Biochemist: The target is a Rieske domain-containing protein from Pseudomonadota.

Target sequence: MAEKIALCEAGAVAPGQMVRFEPAGADPVLLINDAGSFRLIDDDCTHAIASLAEGRLEGHIIFCPLHGGSFDIRTGKAKSLPCKQALGTYPVSVENGIVYLG

Starting minibinder: GPDDSMTDAEIIEDLRANFVSMREHYEDIASLKAGGAPAAELQELIDMGGRYVRMQHRLVDNMARSMSPEALAEARAILARMDALNARIEALGQ

In silico complex, binder last:
């Protein structure tokens, strides 16, 4: 059984907010409260050496803080140039008010 | 979908641009180190560079079966140069 990693309390991330985590043994991830649905994606932009936590979220689209590239937070797919390579997306669960990676 | 796929040419173009980004990242970290930036802050930037290089390797590994032998060889050559540059970046933290 794959081990889950506790990230935070569900109430700590309001709708429209996003929070970066550095889980032990994993690359940084970005937790996003997408209108009540939690999404978990890579925090590292695939185009620039940049953290997406520093970027801007508009609806389901996250913009890299550098160069205007963007991604769909639901699928990880690149949505605007210069971004071409998709982000990783990860399972997220909520149990007893706690958000988990896994 | 086909819009999620990169052609051989796009992969090579992307890798070449990303190598330039790595050189700039090296220069940025070197400048910060010379300016006296704390070691912990330098290490954070160094780690970000390492993850970036690993990301490029994963792209090529994922696409390898669909790439022509010539394009794959070129991609691997660029990755080797990125690995060498990353070693120089890591050395800035030592």
């Amino acid at each position: 059984m794959a081990e889950k990693i506790a990230l935070c309390e569900a109430g700590a991330v309001a709708p429209g907010q996003m929070v970066r985590f550095e889980p032990a043994g994993a690359d940084p991830v970005l937790l996003i409260n997408d209108a009540g649905s939690f999404r978990l994606i890579d925090d590292d932009c695939t185009h620039a050496i940049a953290s997406l936590a520093e970027g801007r979220l508009e609806g389901h689209i996250i913009f890299c803080p550098l160069h205007g590239g963007s991604f769909d937070i639901r699928t990880g797919k690149a949505k605007s140039l210069p971004c071409k390579q998709a982000l990783g997306t990860y399972p997220v669960s909520v149990e007893n008010g706690i958000v988990y990676l896994g | 979908g086909p819009d999620d796929s990169m052609t051989d040419a796009e992969i090579i173009e992307d890798l070449r641009a990303n190598f330039v980004s790595m050189r700039e990242h090296y220069e940025d970290i070197a400048s910060l180190k010379a300016g006296g930036a704390p070691a912990a802050e330098l290490q954070e930037l160094i780690d970000m560079g390492g993850r970036y290089v690993r990301m490029q390797h994963r792209l090529v590994d994922n696409m390898a079966r669909s790439m022509s032998p010539e394009a794959l060889a070129e991609a691997r050559a660029i990755l080797a140069r990125m690995d060498a540059l990353n070693a120089r970046i890591e050395a800035l933290g030592q």

Structural biologist: All the structures and binding outcomes here are computed predictions, not measurements.

Biochemist: The first trial is H25->V, in the binder's first helix. What happens?

Structural biologist: H25 rests against the target's I49. The substitution is expected to hurt, so histidine stays. The variant has no reliably predicted binding position, perhaps because valine is too short to cover I49.

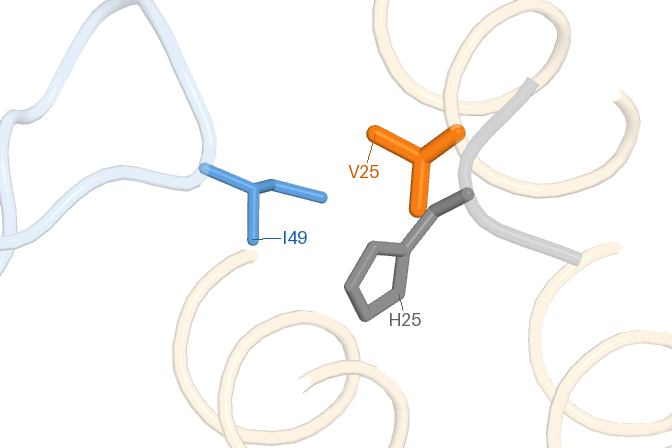
H25->V beside target I49, with the old side chain gray, the new one orange and target residues blue. Here and below, any dashes link polar atoms that lie close in one sampled model; some don't hold up in repeat predictions, and the text doesn't count them.

Biochemist: What about Y52->K, in the second helix?

Structural biologist: Y52 lies against target H47, A48 and I49 and hydrogen-bonds to the H47 backbone. Lysine is expected to help and is carried forward. It still touches I49 and bonds to the backbone of target C45, T46 and A48, whose carbonyl oxygens probably suit its flexible, positively charged tip. Binder N18 also gains a bond to the T46 backbone.

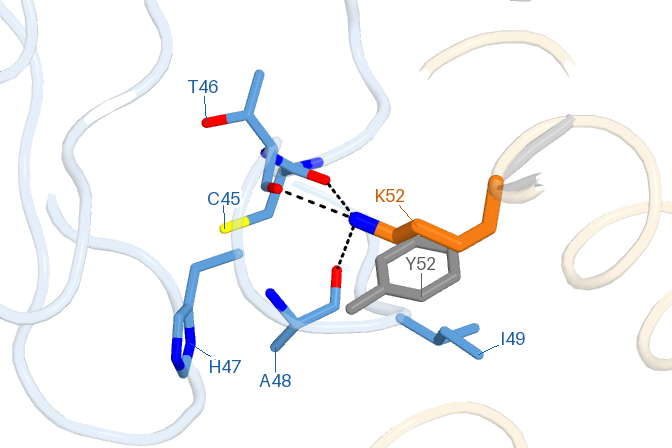
Y52->K with the target stretch from C45 to I49.

Biochemist: With K52 in place, how does R51->H fare?

Structural biologist: R51, on the second helix, contacts target D27 and P28 and forms a salt bridge with D44, despite the target's positive R20 nearby. Histidine is expected to hurt. It touches the same residues but offers D44 only a hydrogen bond, and binder R58 loses its salt bridge to D27. Poorer charge pairing is the likely cost.

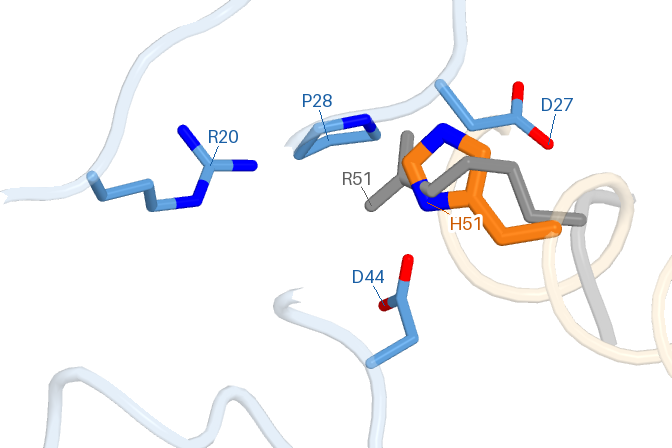
R51->H among target R20, D27, P28 and D44.

Biochemist: And R51->P/R54->L/L59->G together?

Structural biologist: Along the second helix, R51 pairs with target D44, R54 pairs with target D27, and L59 touches target Q85. This combination is expected to hurt badly, and no dependable complex emerges. Removing salt bridges and putting proline and glycine into a helix could both contribute.

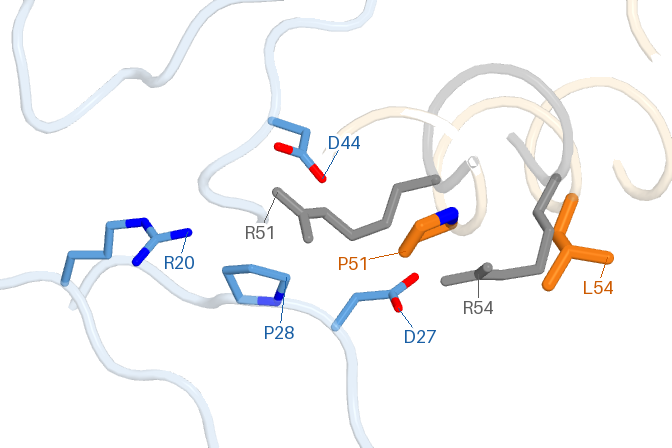
R51->P/R54->L overlaid on the earlier design's pose, near target R20, D27, P28 and D44.

Biochemist: What does N18->H do in the first helix?

Structural biologist: N18 hydrogen-bonds to the target's T46 backbone. The change is expected to hurt greatly. Yet histidine keeps that bond and adds another to the backbone of target H47, so the contacts don't explain the result.

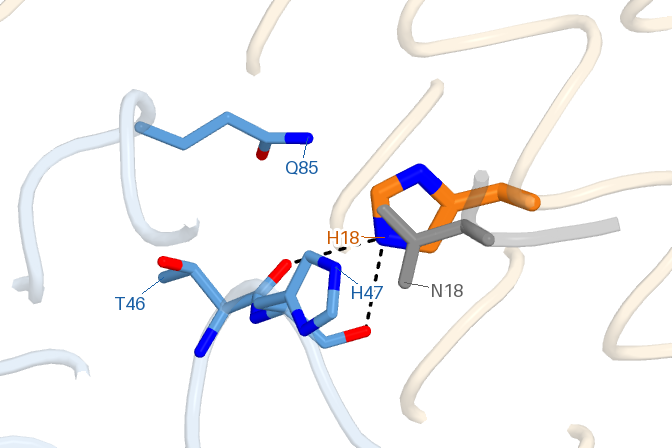
N18->H near target T46, H47 and Q85.

Biochemist: How about R51->K?

Structural biologist: Arginine holds the salt bridge to target D44 while lying against D27 and P28. Lysine is expected to hurt severely, leaving the binder's placement uncertain. Positive charge alone seems insufficient; arginine's reach and flat, hydrogen-bonding tip may matter.

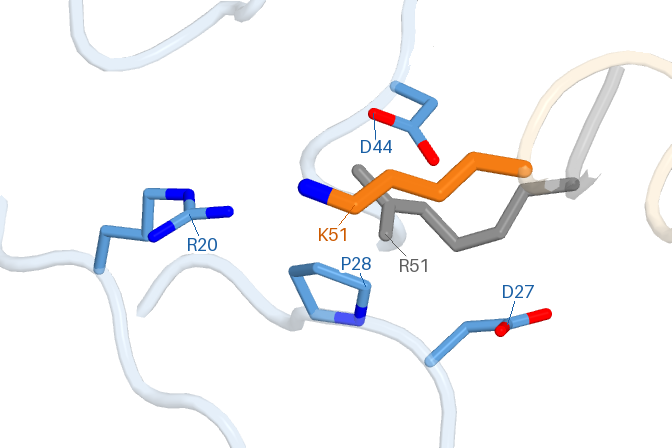
R51->K with target R20, D27, P28 and D44.

Biochemist: And R51->F?

Structural biologist: It replaces that same partner of target D44, and is expected to hurt a great deal too. No trustworthy bound arrangement is predicted. Phenylalanine cannot hydrogen-bond to D44 as histidine does, which may explain why it fares worse. R51 stays.

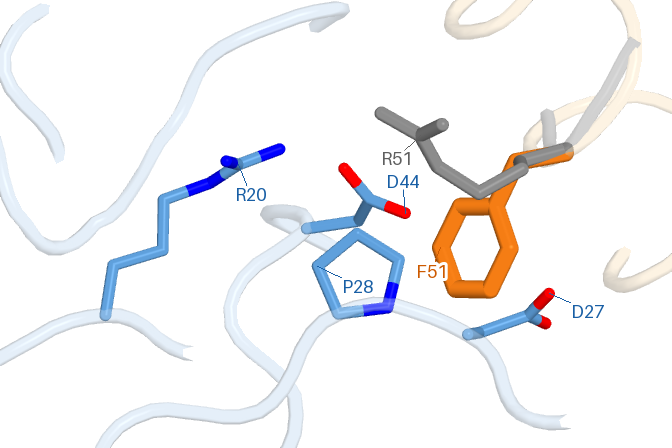
R51->F superimposed on the earlier design's pose, beside target R20, D27, P28 and D44.

Biochemist: What happens with M6->A, in the binder's N-terminal loop?

Structural biologist: M6 leans on target K84. Trimming it is expected to hurt sharply, and the binder has no clear docking position. Methionine may hold the loop against the hydrocarbon part of that lysine, beyond alanine's reach.

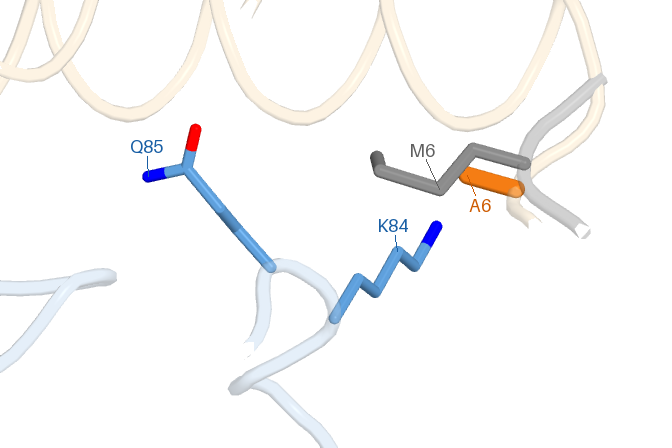
M6->A near target K84 and Q85.

Biochemist: How does D3->L/M6->Q/L59->T compare?

Structural biologist: In the loop, D3 hydrogen-bonds to the target's A86 backbone and M6 touches its K84, while helical L59 meets its Q85. The trio is expected to hurt heavily and gives no convincing complex. Losing methionine might account for it, but the effects can't be separated.

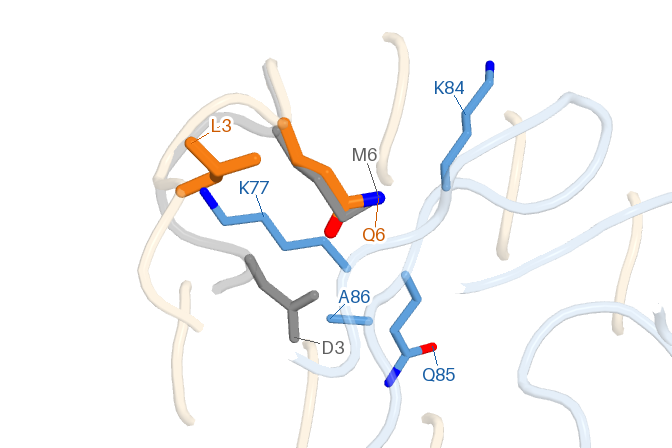
D3->L/M6->Q laid over the earlier design's pose, with target K77, K84, Q85 and A86.

Biochemist: The best design so far still carries only Y52->K. What if L59->F is added?

Structural biologist: L59 sits against target Q85. Phenylalanine is expected to help, and it is kept. It maintains that contact, while binder D14 and Q56 gain hydrogen bonds to Q85 and binder M55 loses touch with it. The broader ring may position the glutamine for those polar partners.

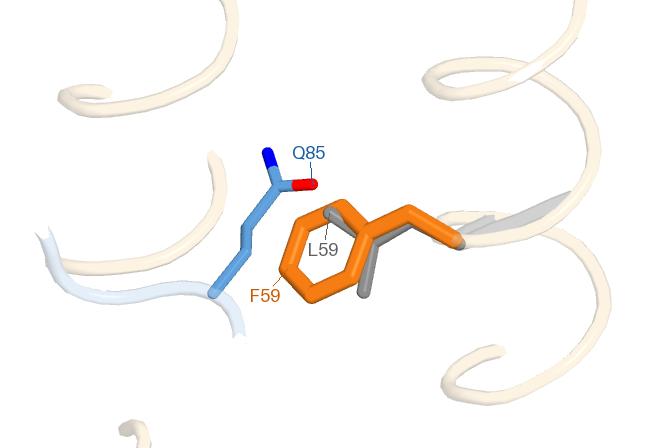
L59->F beside target Q85.

Biochemist: What about A17->E/S21->I/M22->L, in the first helix?

Structural biologist: A17 grazes target H47, S21 bonds to that residue's backbone, and M22 brushes target I49. Together the substitutions are expected to help, so all three join the best design so far. I21 nestles against H47 and I49, E17 only skims target H47 and K84, and L22 makes no lasting contact. Added nonpolar packing may outweigh the loss of some polar contacts, including binder N18's bond to target T46, though no single substitution can be credited.

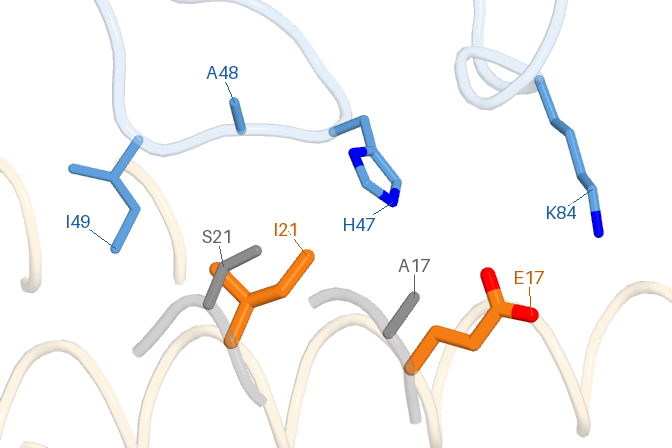
A17->E/S21->I with target H47, A48, I49 and K84.

Biochemist: From there, how does N18->Y/R54->Q/F59->V do?

Structural biologist: N18 now only brushes target T46, H47 and Q85; R54 pairs with target D27, and F59 rests on Q85. This set is expected to hurt considerably and is dropped. Y18 presses on H47, but Q54 lets go of the target, V59 hardly reaches Q85, and binder M6 leaves target K84. Any of those losses could contribute.

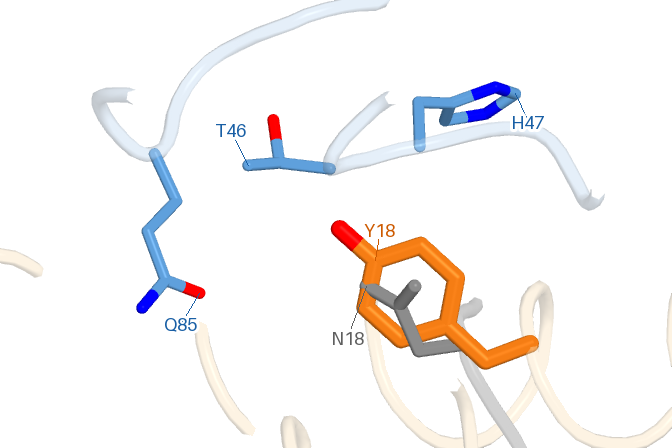
N18->Y near target T46, H47 and Q85.

Biochemist: And Q56->V, on the second helix?

Structural biologist: Q56 hydrogen-bonds to target Q85. Valine is expected to hurt, so glutamine remains. The shorter, nonpolar side chain makes no steady contact, and the missing bond is a plausible cause.

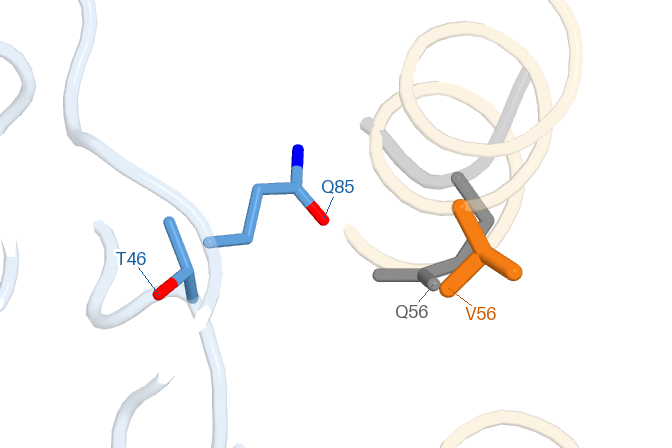
Q56->V with target T46 and Q85.

Biochemist: What does H25->F do?

Structural biologist: H25 still lies on target I49. The swap is expected to make little difference and isn't kept. Phenylalanine covers I49 too. Given the earlier valine result, a flat ring may be what suits this position.

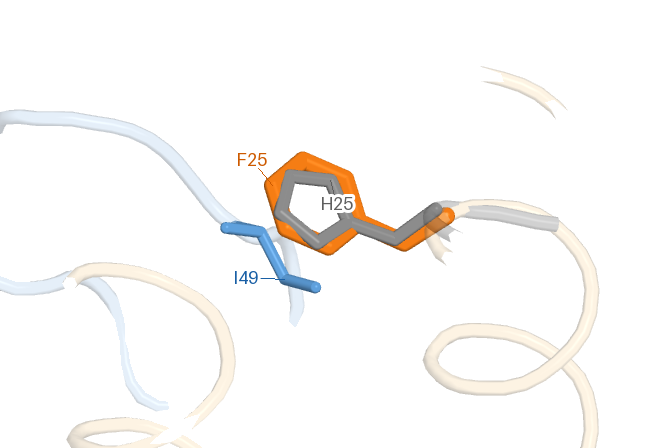
H25->F beside target I49.

Biochemist: How about D4->P, in the loop?

Structural biologist: D4 pairs with target K77 in the starting design, but has no regular partner in the best design so far. Proline is expected neither to help nor to hurt, probably because it doesn't engage the target either. D4 stays.

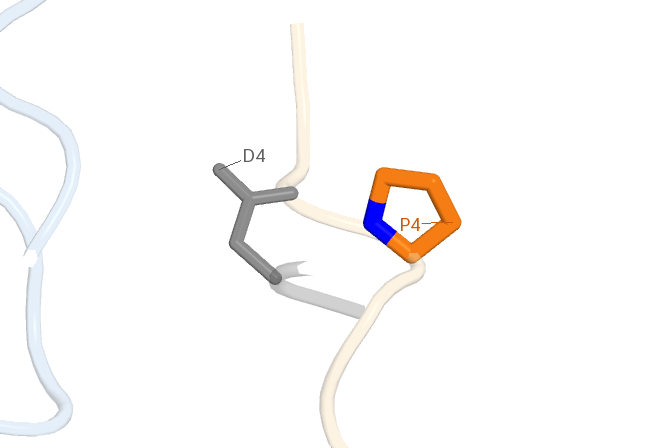
D4->P, with the old binder laid onto the new pose and no target residue close enough to draw.

Biochemist: And its neighbor, S5->D?

Structural biologist: S5 has no persistent contact with the target. Aspartate is expected to help and is carried forward. It forms a salt bridge with target K77, which also bonds to the backbone of binder P2, while binder E17 pairs with target K84. Matching these lysines with acids probably steadies this end of the interface.

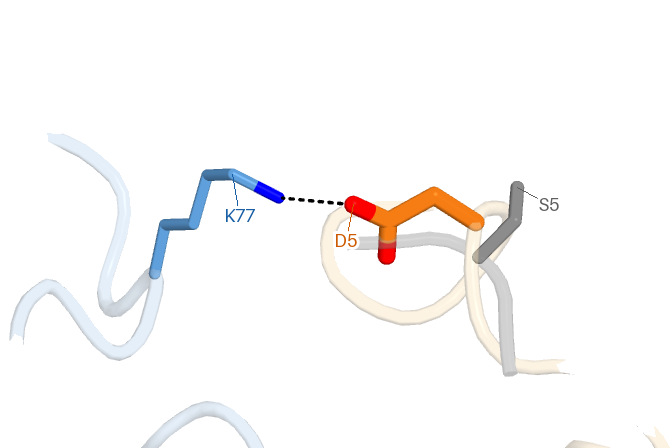
S5->D beside target K77.

Biochemist: What happens with M55->Y?

Structural biologist: M55, on the second helix, lies across target D44, C45 and T46. Tyrosine is expected to leave binding about the same, so methionine remains. Of those contacts it keeps only T46, but it adds a hydrogen bond to the target's A86 backbone, possibly an even trade.

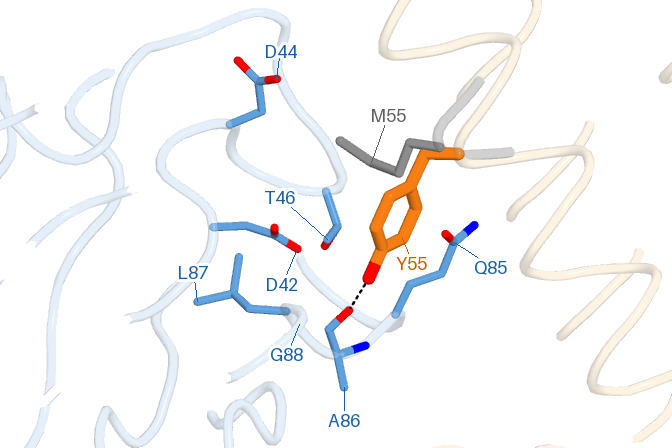
M55->Y among target residues including D44, T46, Q85 and A86.

Biochemist: Which design comes out best overall?

Structural biologist: The one carrying S5->D/A17->E/S21->I/M22->L/Y52->K/L59->F. It is predicted to bind far better than the start, with a confidently modelled interface.

Final minibinder: GPDDDMTDAEIIEDLRENFVILREHYEDIASLKAGGAPAAELQELIDMGGRKVRMQHRFVDNMARSMSPEALAEARAILARMDALNARIEALGQ

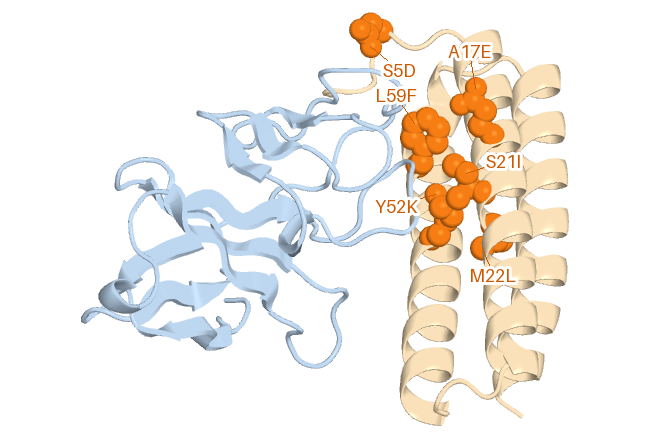
The whole final complex, with the target pale blue, the binder pale orange and side chains that differ from the start as orange spheres.

Biochemist: So what does this target want from a binder?

Structural biologist: The predictions favor complementary charges in two places. Binder arginines at 51, 54 and 58 face the target's D44 and D27, and no replacement tried at 51 matches arginine. Binder acids at 5 and 17 meet the target's K77 and K84, with methionine at 6 lying along K84.

Around the target's C45 to I49 loop, they favor lysine at binder position 52 for backbone hydrogen bonding, and packing from binder I21, M48, a ring at 25 and methionine or tyrosine at 55. Target Q85 is best served by phenylalanine at 59 and hydrogen bonds from binder D14 and Q56.

They disfavor shortening the binder's side chains at 6, 25 or 56, histidine at 18 and, less certainly, proline or glycine in the second helix.